# Reading a nanobody's interface with the Doc toxin

The starting design is a 120-residue nanobody (VHH) modelled against Doc, the death on curing toxin of Methylovulum miyakonense. Every structure and binding effect described here is computed, and none is measured.

Target sequence: MVNKIYLAQIYFTDLSAYKIRPILVIKELDNDCICLQLTSQYRDNRIKLTNDDLIDGILKTDSLIIVPKNFTLHKTVLKRYIGEIKREKAVDIYKNFCKEIGCNK

Starting nanobody: QVQLQESGGGLVQPGGSLRLSCAASGSISSFLALGWYRQAPGKQREQVATIFRNGNLYYADSVKGRFTISRDNAKNTVYLQMNSLKPEDTAVYYCNAFSDYSRDLDDDSWGQGTQVTVSS

The predicted pose of the binder on its target:
Amino acid sequence: MVNKIYLAQIYFTDLSAYKIRPILVIKELDNDCICLQLTSQYRDNRIKLTNDDLIDGILKTDSLIIVPKNFTLHKTVLKRYIGEIKREKAVDIYKNFCKEIGCNK
Amino acid sequence: QVQLQESGGGLVQPGGSLRLSCAASGSISSFLALGWYRQAPGKQREQVATIFRNGNLYYADSVKGRFTISRDNAKNTVYLQMNSLKPEDTAVYYCNAFSDYSRDLDDDSWGQGTQVTVSS
């Protein structure tokens, strides 16, 4: 699951509705995974992701990866595989994530 | 709206083969992804195989090496070659066409399904 992009069903806390969100898995756990969100909204300090960064799948449009914001999802809410990022891009994302949380020592 | 119609399902013995076809009423070349999902009774629908517009392929781990997805844009048709079939492959198989990552799965184009039954 690591370095793969999925569409995930994200339910509101009252389970009244859900949203579909593209997410990148950065760590696999037993029943869960740690994920980063993809977005089309430009902001400074967001990591650009394009189709040239994929080894598999396709993005409809250029995207950005939000760091260090992350979240844990149960594996069952990952509903559709949509791609996998290249190793070089994954290293770049991990370096930025570690920089933002202060773990590069 | 593109309409999708599956064919080629049926009853087959374990180890056998089937080829599913999905005929579209219009052009399939503009979708981001075309593919097959399956649903067994009492289970969630699962992504089986996907062919992306750029030619990249996805297969579920349970079917890798046994199933092959392909398409013919001139005929507006998607195929699923299923080899070495197992009882666990028994399900209704749905053709799917996908164009927008931010939308609900129900907003995709779906076929009505074709039954595949693998039993001795």

Residues are numbered sequentially along each chain, without an antibody numbering scheme. The nanobody's second binding loop, CDR2, lies against target loop residues D56 to I58 and strand residues Y81 and I82. Its framework residues Y37 and Q47 meet target R80. Its third binding loop, CDR3, reaches a hydrophobic patch around target L7 and the positive side chains of K60 and R80.

Each design is made from, and compared with, the best so far, called the reference. Substitutions are always in the nanobody.

## D100Y + D108Y

In CDR3, D100 forms a salt bridge with target K60, and D108 forms one with R80. What happens when both become tyrosine?

Prediction: The design underperforms in silico. Its pose is too uncertain to show new contacts. Losing the charges or adding bulky rings could be responsible, and the two substitutions cannot be judged separately here.

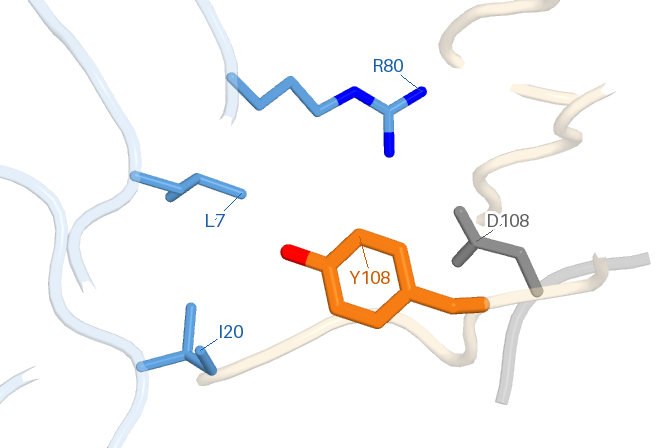
D108Y beside target L7, I20 and R80, with the old side chain in gray, the new one in orange and target residues in blue. In every panel, a dashed line is a polar contact in that particular model; the description keeps to bonds found in a majority of the models.

## F52V + L105F

F52 in CDR2 rests on target G57, I58, Y81 and I82, while L105 in CDR3 touches K79. How does the nanobody fare with the first smaller and the second larger?

Prediction: Binding is predicted to weaken greatly, and no reliable pose emerges. Valine may be too short to cover the surface under the ring, though L105F could also contribute.

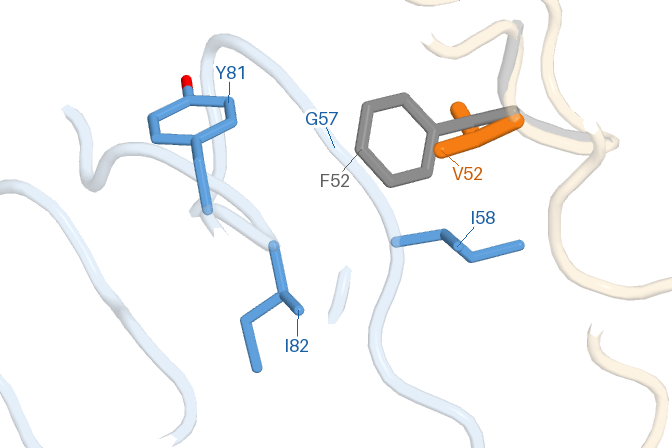
F52V with target G57, I58, Y81 and I82, the variant laid onto the earlier design's pose.

## S99A

S99 in CDR3 only grazes target K60. Does removing its hydroxyl matter?

Prediction: Computed binding is essentially unchanged, and the starting design remains the reference. Alanine makes no lasting contact with the target, and the hydroxyl appears to contribute little.

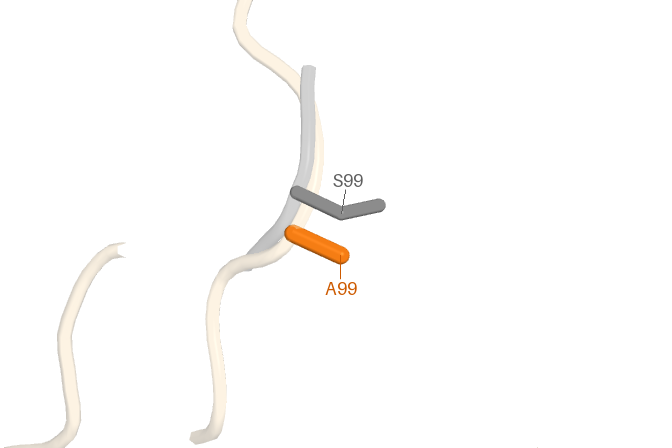
S99A, with no target residue near enough to be drawn.

## D108S

D108 in CDR3 pairs its negative charge with target R80. What does a small, neutral serine do in its place?

Prediction: This design far outperforms the start in silico and becomes the reference. S108 only brushes R80, but nanobody N96 gains a hydrogen bond to that arginine. D100 now rests against target K60. Y101 gains target P22 while losing L59 and its bond to the I58 backbone, and N56 loses contact with target D56. The rearranged interface seems to be worth more than the salt bridge it replaces.

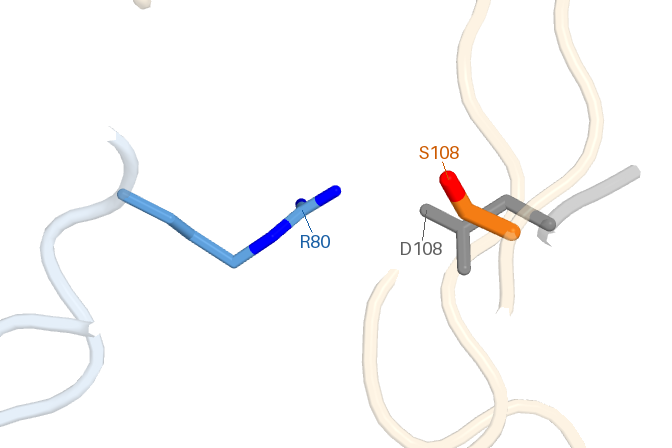
D108S next to target R80.

## F98Y + Y101F

In CDR3, F98 contacts target L7 and R80. Y101 contacts L7, P22, K60 and I82 and hydrogen-bonds to the K60 backbone. What if the first ring gains a hydroxyl and the second loses one?

Prediction: The exchange is predicted to weaken binding sharply. Y98 keeps the same partners, but F101 retains only L7 and I82. Hydrogen bonds from nanobody N56 to target G57 and from S102 to K60 also disappear. The Y101 hydroxyl may help position the loop, although its effect is not isolated.

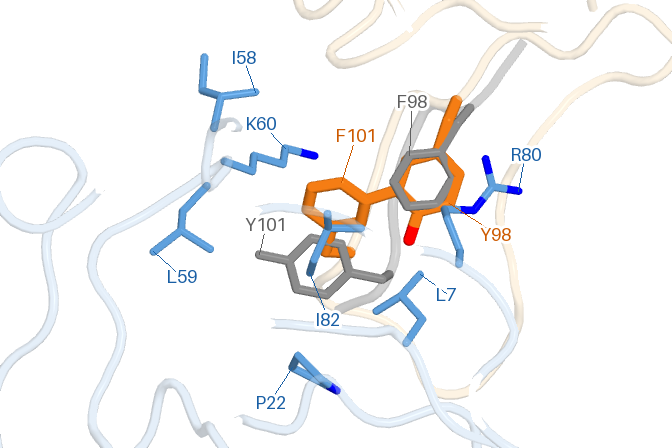
F98Y + Y101F among target L7, P22, I58, L59, K60, R80 and I82.

## N54Q + Y58D

In CDR2, N54 hydrogen-bonds to the backbone of target G57 and touches I58, while Y58 leans on target Y81. What follows from a longer amide at 54 and an acid at 58?

Prediction: The pair underperforms badly in silico and cannot be placed reliably on the target. Glutamine may overshoot the backbone bond, and aspartate cannot supply a ring's packing surface. Either could account for the loss.

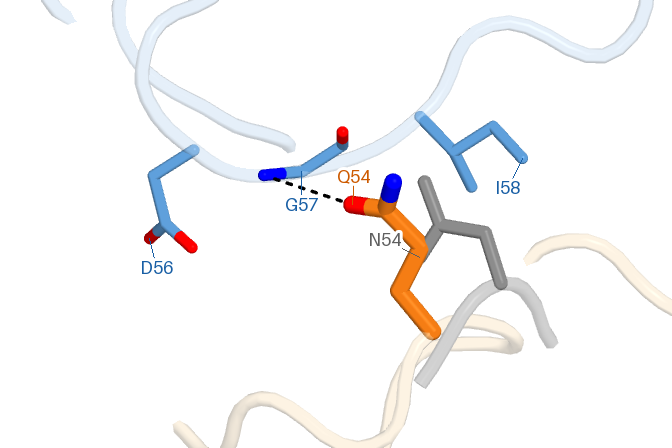
N54Q near target D56, G57 and I58.

## N96D + D106E

N96 hydrogen-bonds to target R80, and D106 forms a salt bridge with the same arginine while touching I20. How does CDR3 respond to a new acid at 96 and a longer one at 106?

Prediction: Modelled binding weakens greatly. D96 gains a salt bridge with R80, but E106 leaves its partners and merely skims target Y18. Nanobody Y101 and S102 lose their hydrogen bonds to K60, though Y101 picks up L59. The new salt bridge apparently fails to offset the wider disruption.

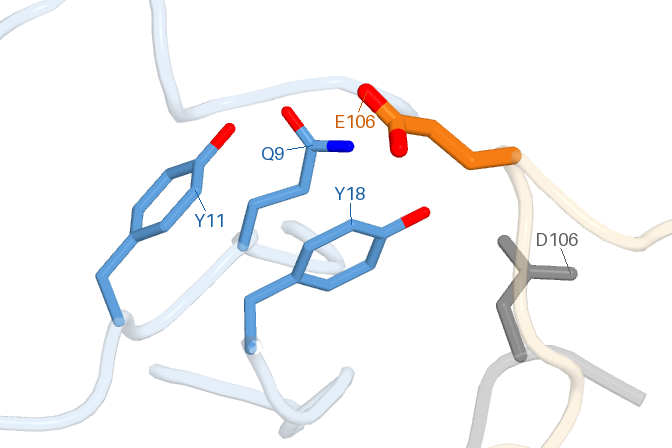
D106E with target Q9, Y11 and Y18, the old binder laid onto the new pose.

## S108P

S108 in CDR3 has only slight contact with target R80. What is the effect of proline here?

Prediction: Proline is predicted to weaken binding severely, leaving the pose unresolved. It restricts the backbone and removes an amide hydrogen, so it may distort CDR3 even from a position with little direct contact.

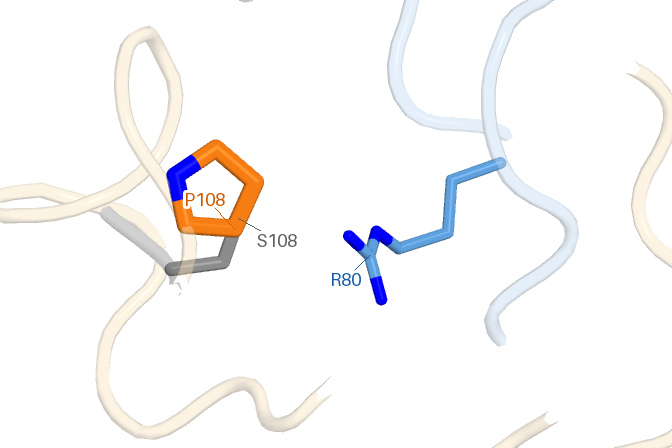
S108P beside target R80.

## F52W

F52 in CDR2 covers target G57, I58, Y81 and I82. Does a larger aromatic side chain change anything?

Prediction: The design roughly matches the reference in silico and is not carried forward. W52 covers the same residues. Elsewhere, nanobody D104 gains contact with R21 and S102 loses its bond to K60. Phenylalanine may already provide all the useful coverage.

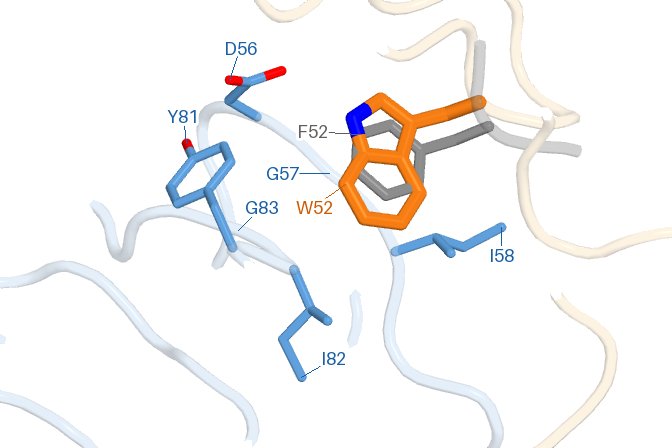
F52W among target D56, G57, I58, Y81, I82 and G83.

## N56H

N56 in CDR2 hydrogen-bonds to the backbone of target G57. How does histidine compare?

Prediction: Histidine is predicted to strengthen binding greatly, making D108S + N56H the reference. H56 keeps the backbone bond and also lies against target D56 and G57, although nanobody S102 loses its bond to K60. A polar ring probably suits this loop because it can hydrogen-bond and pack at once.

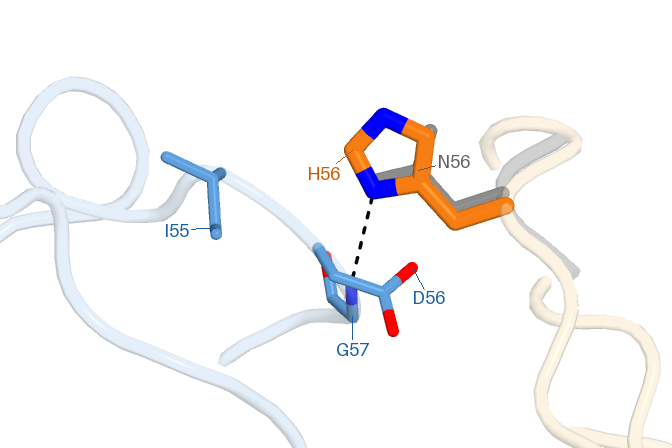
N56H alongside target I55, D56 and G57.

## D100Y + L105E

In CDR3, D100 rests against target K60 and forms a salt bridge with it, while L105 hardly reaches I20. What happens with tyrosine at 100 and glutamate at 105?

Prediction: The design underperforms by a wide margin in silico. Y100 touches K60 without the charge pairing, and E105 remains marginal at I20. Nanobody Y101 loses its hold on K60, and framework Q44 parts from target T76. A poorer grip on K60 is a plausible cause, but either substitution may contribute.

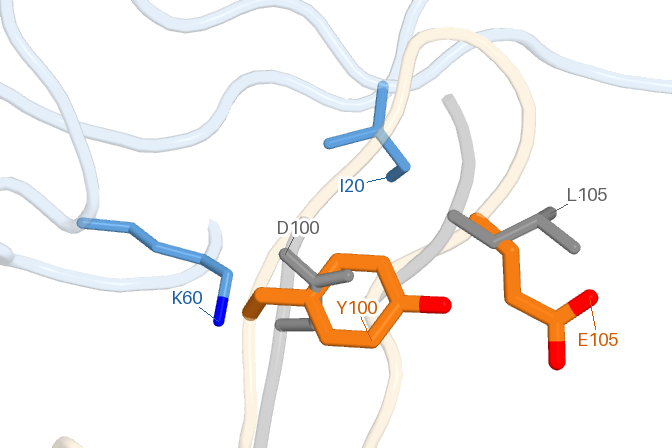
D100Y + L105E with target I20 and K60.

## D100Y

What if D100, the salt-bridge partner of target K60, becomes tyrosine with no other substitution?

Prediction: On its own, D100Y is predicted to weaken binding greatly. Y100 contacts only K60, and Y101 now bonds to that lysine through its own backbone. Nanobody D104 loses its packing against K19, and R103 replaces it in a backbone bond with target I20. In this version of CDR3, the ring seems to find too little surface to repay the lost salt bridge.

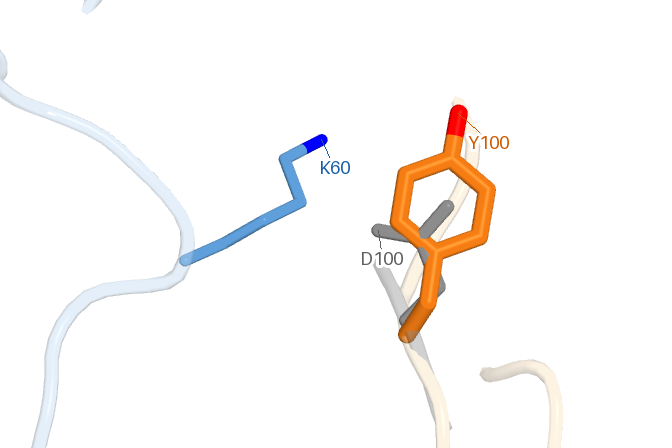
D100Y next to target K60.

## D104S

D104 in CDR3 lies against target K19, forms salt bridges with K19 and R21, and bonds backbone to backbone with I20. How does serine fare here?

Prediction: Serine underperforms in silico. It makes only glancing contact with K19 and I20, and the salt bridges and backbone bond are gone. An acid probably helps fasten the loop to this positively charged strand.

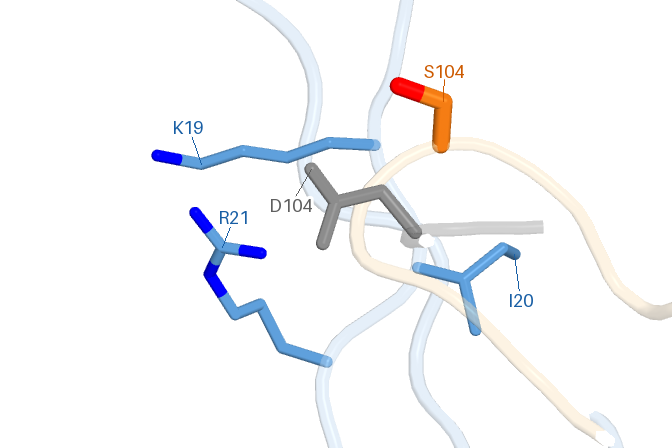
D104S beside target K19, I20 and R21.

## F52Y

The CDR2 ring of F52 still sits on target G57, I58, Y81 and I82. What does adding a hydroxyl do?

Prediction: Expected binding stays about level, so the reference keeps F52. Y52 rests on G57 and I58 and hydrogen-bonds to the Y81 backbone, while nanobody F98 takes up contact with I82. The new bond may simply balance the packing that position 52 gives up.

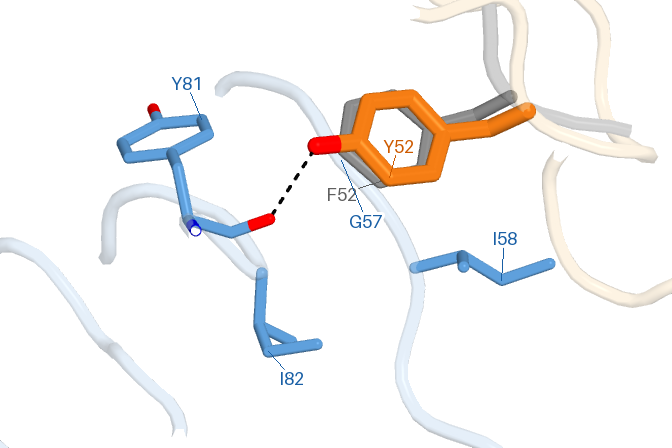
F52Y with target G57, I58, Y81 and I82.

## D100Y + D104N

D100 pairs with target K60, and D104 holds the strand from K19 to R21. What results when these CDR3 acids become a tyrosine and a neutral amide?

Prediction: Together they are predicted to weaken binding. Y100 touches K60, and N104 only grazes Y18, K19 and I20. Nanobody R103 gains a backbone bond with I20, while Y101 loses its bond to the K60 backbone. Lost charge pairing is a likely cause, but the contacts do not explain why the drop is smaller than with D100Y alone.

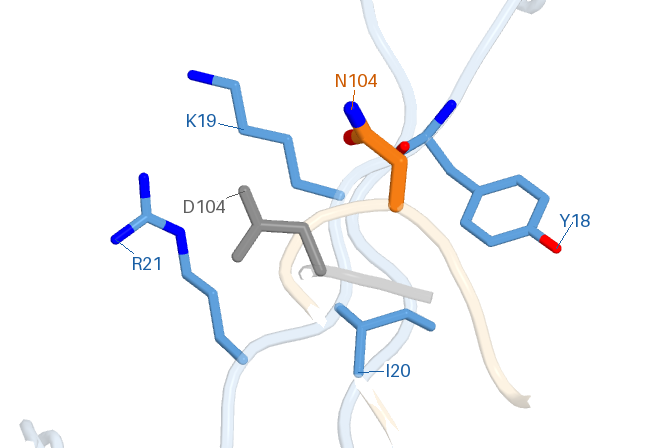
D104N near target Y18, K19, I20 and R21.

## F98D + D100Y

F98 lies against target L7 and R80, and D100 pairs with K60. What happens when CDR3 carries the acid at 98 and a ring at 100?

Prediction: The combination outperforms the reference in silico and replaces it. D98 forms a salt bridge with R80. Y100 spreads across target L7, I58, K60 and I82, hydrogen-bonds to the I58 backbone, and bonds through its own backbone to R80.

Nanobody S99 gains a backbone bond to K60, and Y101 reaches I20 while losing its bond to the K60 backbone. Y37 and N96 give up their hydrogen bonds to R80, with Y37 now resting against it. Since D100Y alone underperforms, removing the ring at 98 probably makes room for Y100 on the hydrophobic patch. F98D is not tested alone, so the gain belongs to the pair.

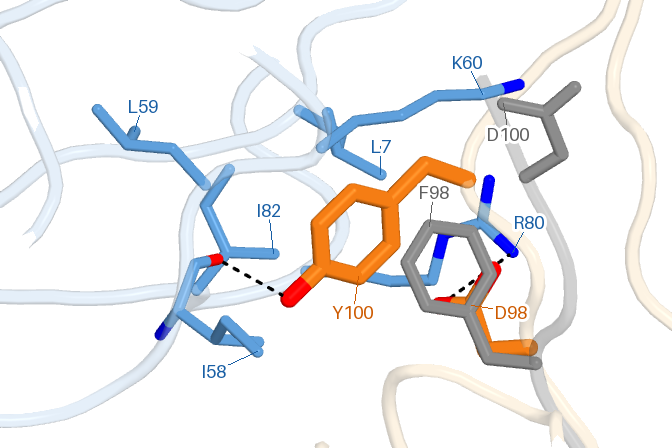
F98D + D100Y among target L7, I58, L59, K60, R80 and I82.

## F52I + Y101L

F52 in CDR2 covers target G57, I58, Y81 and I82. Y101 in CDR3 touches L7, I20 and P22, and its backbone bonds to K60. How do branched aliphatic side chains compare with these rings?

Prediction: They underperform heavily in silico, with no dependable pose, and the reference stands. Hydrophobic character may be insufficient without a broad, flat ring, though the loss cannot be assigned to either position.

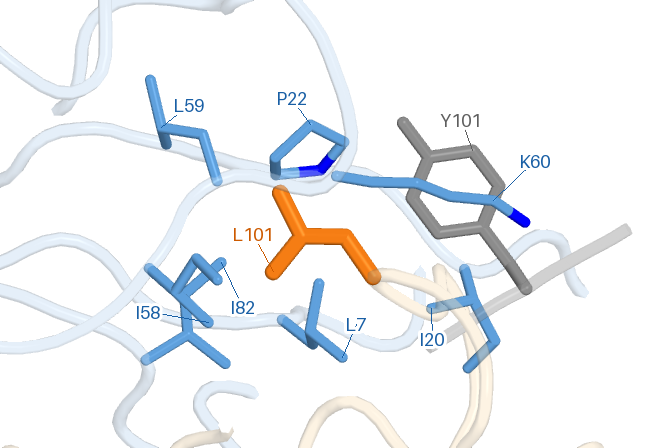
Y101L with target L7, I20, P22, I58, L59, K60 and I82, the variant laid onto the earlier design's pose.

## D108S + N56H + F98D + D100Y

The best design overall carries these four substitutions. It far outperforms the starting nanobody in silico, and its interface is predicted with confidence.

Final nanobody: QVQLQESGGGLVQPGGSLRLSCAASGSISSFLALGWYRQAPGKQREQVATIFRNGHLYYADSVKGRFTISRDNAKNTVYLQMNSLKPEDTAVYYCNADSYYSRDLDDSSWGQGTQVTVSS

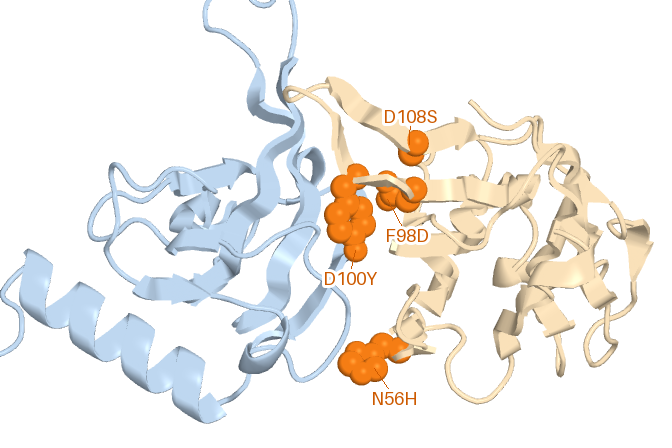
The final complex, with the target in pale blue, the nanobody in pale orange and the side chains that differ from the start as orange spheres.

## What this target wants from a binder

The predictions favor aromatic cover for the target's hydrophobic surface. Nanobody F52 lies over I58, Y81 and I82, and tryptophan or tyrosine serves about equally there. Nanobody Y58 and framework Q47 add contact with Y81, while Y100 and Y101 cover the patch around L7. Beside target G57, N54 and H56 supply hydrogen bonds to the backbone, with histidine preferred over asparagine at 56.

They also favor acids in particular places: nanobody D98 and D106 at target R80, and D104 beside K19 and R21. A salt bridge is no guarantee of a predicted gain, however. Position 108 does much better with a small, neutral serine, which hydrogen-bonds to R80 in the final model.

The computed results argue against proline at 108, serine at 104, and tyrosine at 100 while phenylalanine remains at 98. On the less direct evidence of paired substitutions, they also discourage removing the rings at 52, 58 and 101, dropping the Y101 hydroxyl, and lengthening the side chains at 54 and 106.